Designing a minibinder for a bacterial HIT domain protein

The binder covers an exposed strand of the target, a bacterial HIT domain-containing protein, along with a neighbouring helix and several loops. The starting design has 68 residues and pairs its first strand with the target's, backbone to backbone, while its helix rests on a largely hydrophobic patch alongside.

Target sequence: MSDECIFCKIIKGEIPCNKVLENDKFLAFHDINPVTKVHILVIPKNHVANIAHLTEEKAAYVEGILPFIKDVAKEAGLSADGYRVVFNTGAKAGQSVFHLHAHILGGQELGWPEI

Starting binder: DIELEALEITIGKNEDGKWEAQVLVFYYKEDEGGEEELYYFYLNEIFEKLDDAFDAIIEVFKKILKQQ

This is the structural model for those sequences.
């Protein structure tokens, strides 16, 4: 893994982001190229490439991510209308940054689950 | 051979004011004929309260992670 992980740099404060919410384990920020009216990324602060790389030992990196995502969606005003949370695995699925992240997509009608 | 492609969680309120929750997992299946996309619903239910829907999503999420 390159030491040039952009999400690790965002976590360290070396690259700015439009922060939505943060706790001791996770950071949420707006995607700079949104595909829906609300498009937020949620990342664990401990680096792992994606869900397929969550060994038994690394499972703790995402412990509590869904409760945090619920809070992020509430902060973003999505609780009343609903939203979608997407984890992509690998370049074939469209993952371009190999630091596990969830996409929160909302603020508009969503199609059937396609990437 | 079957590989994880994507995990999608969809949460929305239906016209009855109840919460619909879906957890859908997409896989690639690769064989002699090429590559095929498959999907499976780990959760597709209606709940009275958002918190109950989210608790079910968390339980399913844990199950999916153990399969990796």
């Amino acid at each position: 893994m390159s030491d040039e992980c952009i999400f690790c740099k965002i976590i360290k404060g070396e690259i700015p982001c439009n922060k939505v919410l943060e706790n001791d384990k996770f950071l949420a920020f707006h995607d700079i190229n949104p595909v829906t009216k609300v498009h937020i990324l949620v990342i664990p602060k401990n680096h792992v490439a994606n869900i397929a790389h969550l060994t038994e030992e690394k499972a703790a990196y995402v412990e509590g991510i869904l409760p945090f995502i619920k809070d992020v969606a509430k902060e973003a005003g999505l609780s009343a209308d609903g939203y979608r949370v997407v984890f992509n695995t690998g370049a074939k699925a469209g993952q371009s940054v190999f630091h596990l992240h969830a996409h929160i997509l909302g603020g508009q009608e969503l199609g059937w689950p396609e990437i | 051979d079957i590989e994880l492609e994507a995990l999608e969680i969809t949460i929305g309120k239906n016209e009855d004011g109840k919460w619909e929750a879906q957890v859908l997992v997409f896989y690639y299946k690769e064989d002699e004929g090429g590559e095929e996309e498959l999907y499976y619903f780990y959760l597709n239910e209606i709940f009275e309260k958002l918190d109950d829907a989210f608790d079910a999503i968390i339980e399913v999420f844990k199950k999916i992670l153990k399969q990796q």

All structures and binding changes here are computed, and none is confirmed by measurement. Mutations are always in the binder, while three-letter names such as Lys92 belong to the target unless marked otherwise.

1. With isoleucine 11 to asparagine, tyrosine 28 to arginine and leucine 50 to alanine, is predicted binding tightened or loosened? Loosened, by the look of it. On the first strand, asparagine keeps the backbone hydrogen bond to Tyr83 but stops packing against it. On the second, arginine trades a hydrogen bond to the Lys92 backbone for a positive charge beside that lysine, and in the helix alanine loses touch with Lys70. Any of these could contribute.

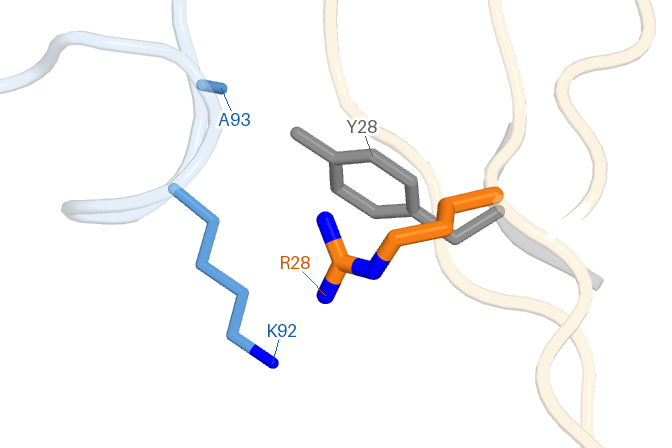
Tyrosine 28 to arginine near Lys92 and Ala93, with the old side chain gray, the new one orange and target residues blue. The close-ups each come from a single predicted structure, whose polar contacts are dashed; some don't hold up in repeat predictions, and the text doesn't count them.

2. Is the variant with leucine 4 to lysine, glutamate 5 to histidine and glutamate 8 to aspartate expected to bind worse? Yes, worse. Along the first strand, histidine adds a hydrogen bond to Thr89 and aspartate preserves the salt bridge to Arg84. Lysine, however, gives up leucine's packing against Ile51 and only grazes Thr89. A charge beside hydrophobic Ile51 is a plausible cost, though it is not tested alone.

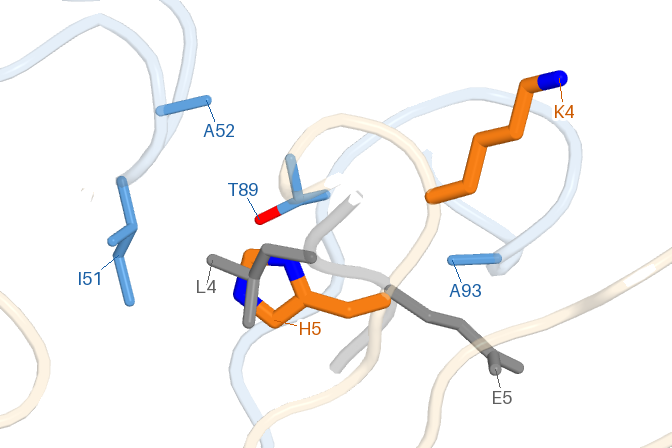
Leucine 4 to lysine and glutamate 5 to histidine, with Ile51, Thr89 and Ala93.

3. Would glutamate 5 to valine, phenylalanine 26 to histidine and phenylalanine 41 to aspartate make a stronger or a weaker candidate? Neither; the prediction is about the same. Valine retains the backbone bond to Thr89 and the contact with Ala93. The other two mutations remove a glancing touch on Pro113 and the third strand's packing against Trp112, which suggests that neither phenylalanine is essential.

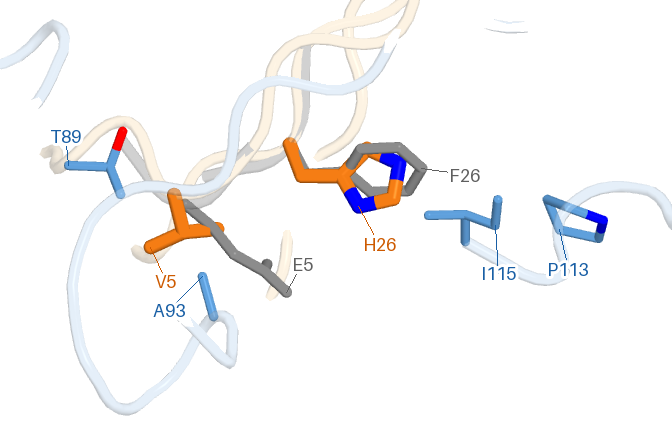
Glutamate 5 to valine and phenylalanine 26 to histidine, with Thr89, Ala93 and Pro113.

4. How does leucine 24 to methionine look for binding? Unremarkable, with predicted binding essentially unchanged. Leucine rests against Pro113 from the second strand, whereas the more flexible methionine only brushes it. A snug fit on this loop seems to matter little.

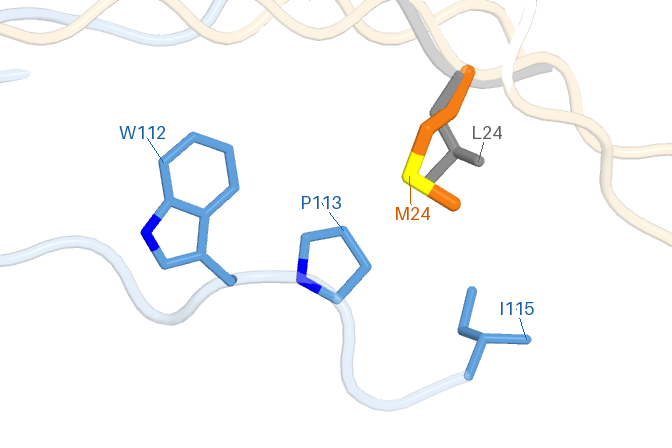
Leucine 24 to methionine beside Trp112, Pro113 and Ile115.

5. Does alanine 6 to arginine leave the modelled affinity where it is? No, it increases. Alanine, on the first strand, scarcely reaches Phe87 and Asn88, while arginine lies against Val86 and Asn88. No salt bridge appears, so the gain probably comes from the long side chain covering more of the target's strand. This variant becomes the current lead.

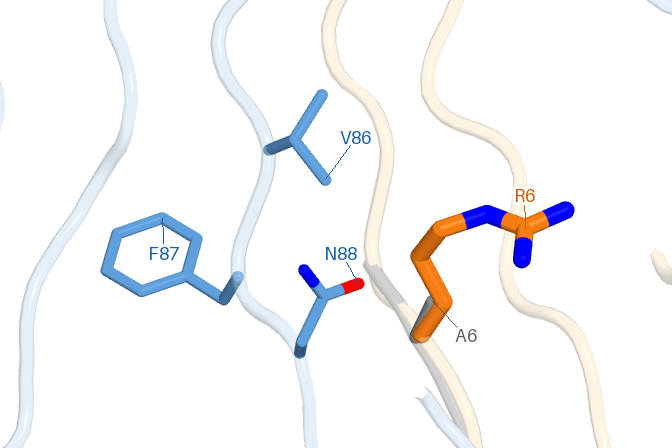
Alanine 6 to arginine over Val86, Phe87 and Asn88.

6. Taken together, are phenylalanine 41 to leucine, phenylalanine 61 to tyrosine and leucine 65 to tyrosine affinity-enhancing, affinity-reducing or neutral? Strongly affinity-reducing, by prediction. Leucine 41 picks up Ile115, and tyrosine 65 still meets Ile51. But where the binder's Phe61 nestles among Ile65, Leu66 and Phe87, tyrosine holds only Leu66. This hydrophobic patch may have no room or partner for a hydroxyl, although the two helix mutations cannot be judged separately.

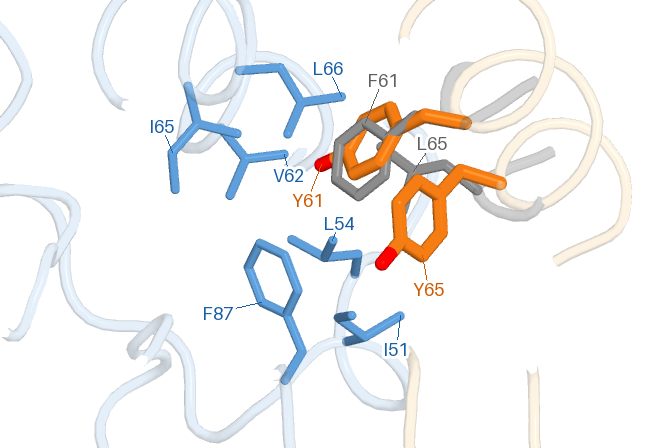
Phenylalanine 61 to tyrosine and leucine 65 to tyrosine, with Ile51, Ile65, Leu66 and Phe87.

7. With glutamate 20 to asparagine, is binding tightened or loosened? Seemingly neither, in the model. Glutamate has no lasting target contact from this second-strand position, and asparagine settles against Trp112. The added contact brings no evident benefit, and the current lead keeps its glutamate.

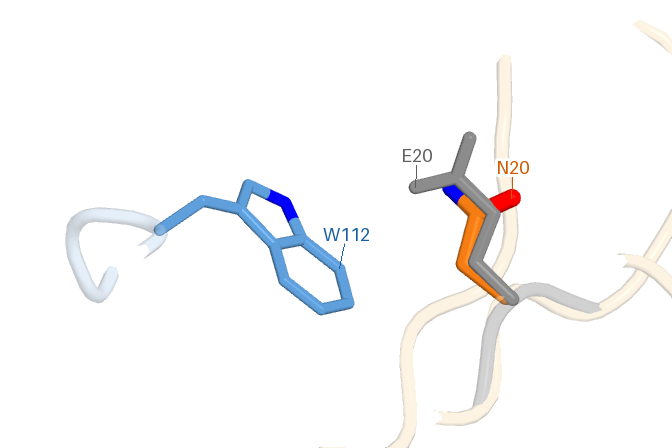
Glutamate 20 to asparagine next to Trp112.

8. Is the arginine 6 to aspartate variant predicted to bind worse? Yes, it is. Aspartate forms a hydrogen bond to Asn88 but loses arginine's packing on both Val86 and Asn88. Alanine and aspartate are both short and both trail arginine, which supports the idea that reach matters here, though charge may also play a part.

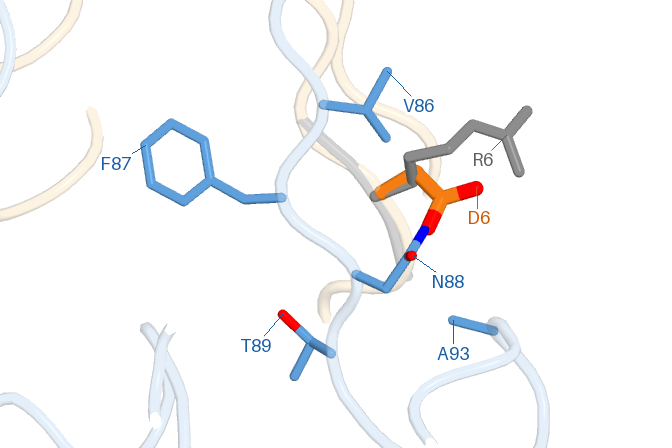
Arginine 6 to aspartate near Val86 and Asn88.

9. Would isoleucine 11 to valine give a stronger or a weaker candidate? The two are computed to be about equivalent. Valine is one carbon smaller, yet preserves both the backbone bond and the packing with Tyr83. Its branched shape suits a strand, and it is apparently large enough for this spot.

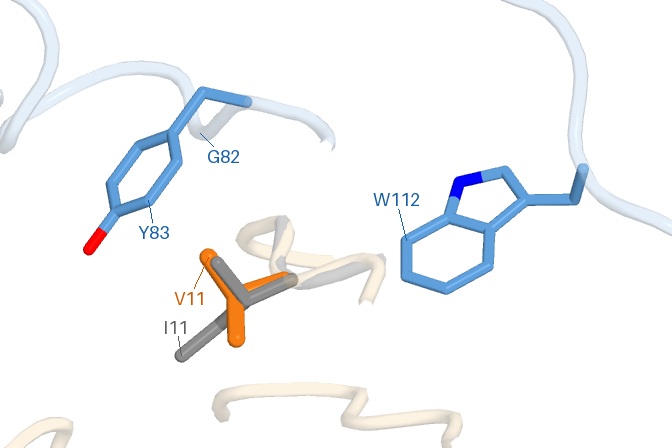
Isoleucine 11 to valine, with Gly82, Tyr83 and Trp112.

10. How do leucine 4 to arginine, glutamate 35 to arginine and aspartate 51 to glutamate look for binding? Poor; predicted binding deteriorates. Arginine 4 leaves Ile51, much as lysine does in round 2. On the third strand, arginine 35 replaces a salt bridge to Lys92 with a like charge, and in the helix the longer glutamate fails to keep the salt bridge to Lys70. The blame may well be shared.

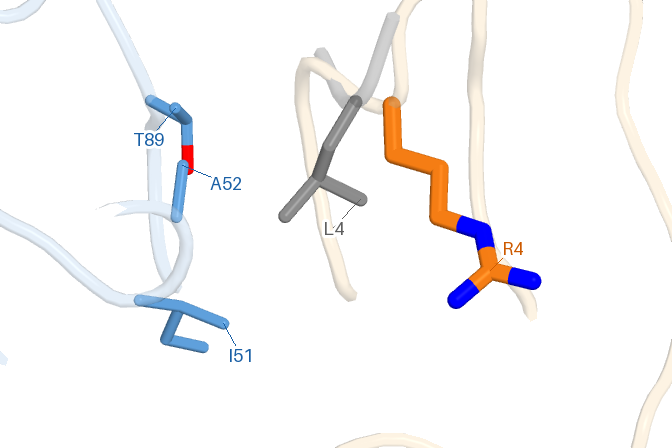
Leucine 4 to arginine near Ile51, Ala52 and Thr89.

11. Do leucine 7 to phenylalanine, glutamate 8 to asparagine and isoleucine 11 to threonine leave affinity intact? Yes, it is predicted to hold. Phenylalanine keeps Phe87 but loses Ile51. Asparagine moves from Val86 to Arg84 and hydrogen-bonds to the Pro113 backbone, while threonine still packs on Tyr83. The backbone bonds at positions 7 and 11 survive, which may explain why the strand tolerates this much change.

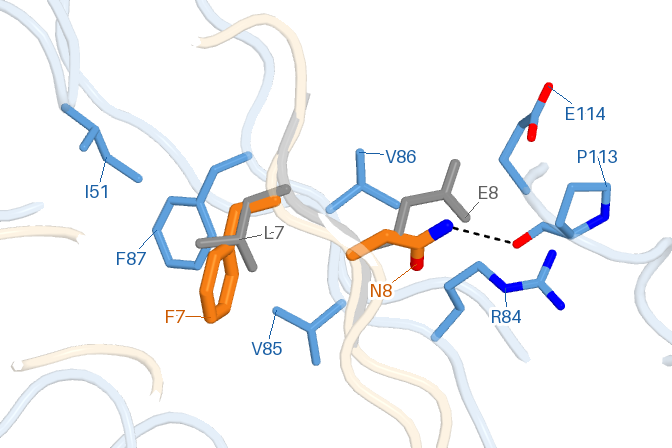
Leucine 7 to phenylalanine and glutamate 8 to asparagine, with Ile51, Arg84, Phe87 and Pro113.

12. Where do leucine 7 to isoleucine, isoleucine 11 to leucine and leucine 50 to lysine fall: affinity-enhancing, affinity-reducing or neutral? Affinity-enhancing, according to the prediction. The strand mutations keep the same partners, Ile51 and Phe87 for position 7 and Tyr83 for position 11. In the helix, leucine 50 only skims Ser79, whereas lysine packs against it and hydrogen-bonds to its backbone. The binder's Glu20 also comes to rest on Trp112. The lysine is an appealing explanation, but no variant isolates it. All three mutations enter the current lead.

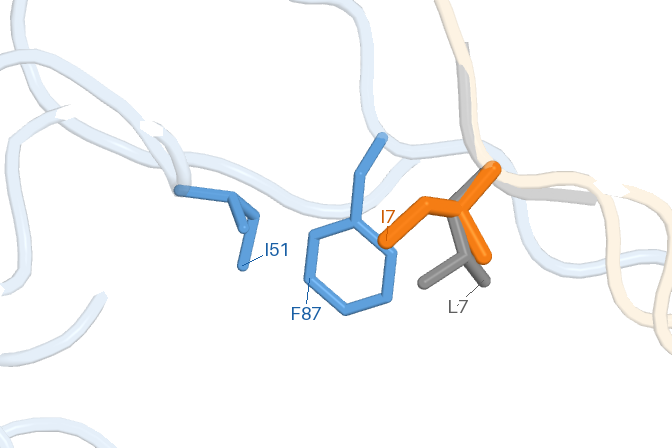
Leucine 7 to isoleucine against Ile51 and Phe87.

13. With phenylalanine 41 to leucine on its own, is computed binding tightened or loosened? Neither, it appears. In the current lead the phenylalanine has no persistent target contact, and leucine gains Ile115 to little effect. This points to the tyrosines as the likelier cause of the large drop in round 6.

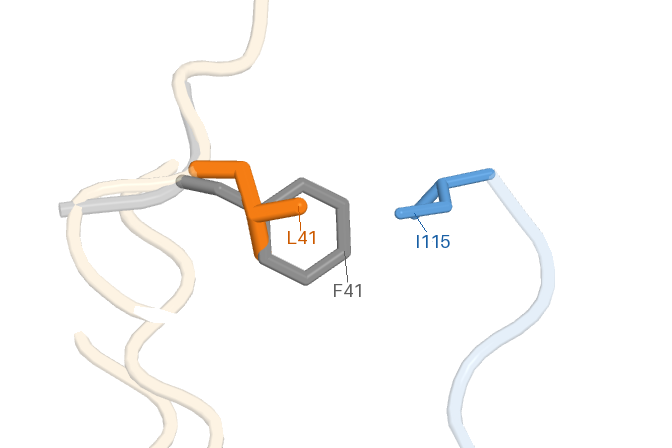
Phenylalanine 41 to leucine beside Ile115.

14. Is the variant with leucine 4 to isoleucine, glutamate 5 to glutamine and glycine 12 to phenylalanine expected to bind worse? No, about equally. Isoleucine slips off Ile51, glutamine keeps the Thr89 backbone bond but leaves Ala93, and phenylalanine merely grazes Asp81 and Gly82. New hydrogen bonds from the binder's Lys13 to Asp81 and its Gln68 to Ile51 may compensate. Losing position 4's contact with Ile51 is evidently not always costly.

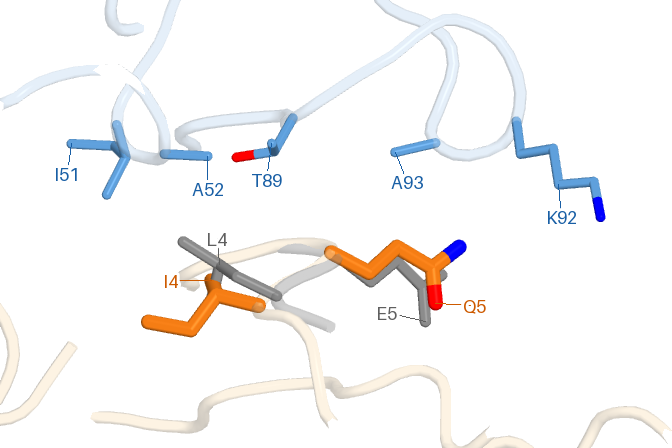
Leucine 4 to isoleucine and glutamate 5 to glutamine, with Ile51, Thr89 and Ala93.

15. Would lysine 13 to tryptophan, glutamine 22 to lysine and isoleucine 57 to phenylalanine make a stronger or a weaker candidate? Much weaker, the model suggests. None of the new side chains holds a target contact. Position 22, on the second strand, loses Trp112, and positions 13 and 57 lose faint touches on the Ala80 loop and Leu66. The whole binder shifts, and its Thr10 and Glu20 also stop packing on Trp112. The added bulk may disturb how it sits, but the contacts do not reveal which mutation is responsible.

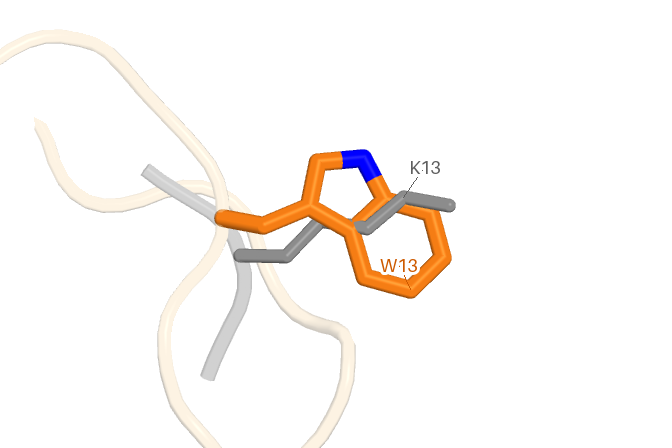
Lysine 13 to tryptophan, with the old binder laid onto the new pose and no target residue near enough to draw.

16. How do leucine 4 to isoleucine, glutamate 5 to glutamine and tyrosine 28 to leucine look for binding? Unremarkable, with little predicted change. Positions 4 and 5 behave as in round 14. Leucine 28 cannot make tyrosine's hydrogen bonds to the backbone of Lys92 and Ala93, and hardly reaches Lys92. Those bonds seem dispensable here, perhaps because the binder's Leu65 gains Leu54 and its Gln68 again bonds to Ile51.

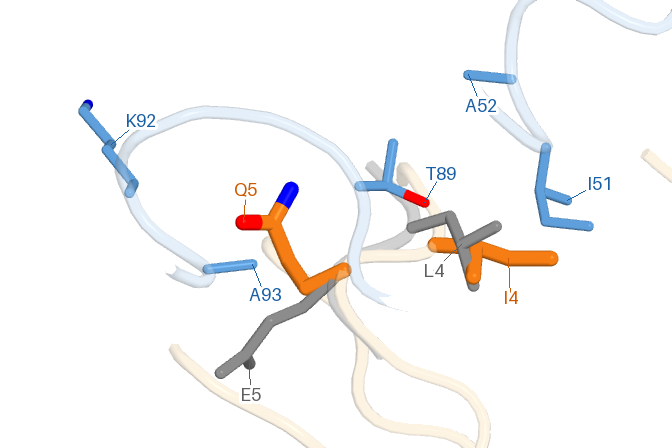
Leucine 4 to isoleucine and glutamate 5 to glutamine, with Ile51, Thr89, Lys92 and Ala93.

The best design overall comes from round 12. It carries alanine 6 to arginine, leucine 7 to isoleucine, isoleucine 11 to leucine and leucine 50 to lysine. It is predicted to bind better than the starting design, and its interface is modelled with confidence.

Final binder: DIELERIEITLGKNEDGKWEAQVLVFYYKEDEGGEEELYYFYLNEIFEKKDDAFDAIIEVFKKILKQQ

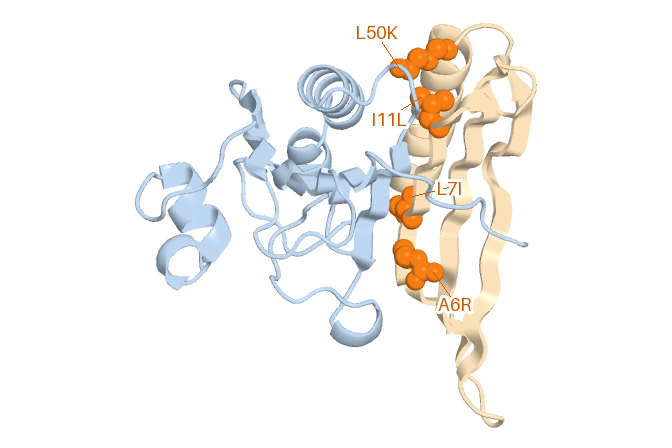
The final complex, with the target pale blue, the binder pale orange and the side chains that differ from the start as orange spheres.

What does this target want from a binder? The predictions favor a strand whose positions 5, 7, 9 and 11 pair with the backbone of Thr89, Phe87, Val85 and Tyr83. They favor hydrophobic side chains at 7 and 9, one that packs on Tyr83 at 11, and a long one at 6, where arginine is the only mutation to improve predicted binding by itself. In the helix, the best design covers the patch around Leu66 and Ile51 with its Phe54, Ile58, Phe61 and Leu65. Around that core, it uses acidic residues at 35 and 51 to meet Lys92 and Lys70, and lysine at 50 to reach Ser79. Positions 20, 24 and 41 appear more forgiving.

The predictions argue against aspartate at 6. On the less certain evidence of combined mutations, they also disfavor positive charges at 4, 28 and 35, the pair of tyrosines at 61 and 65, and bulky aromatics at 13 and 57 together with lysine at 22.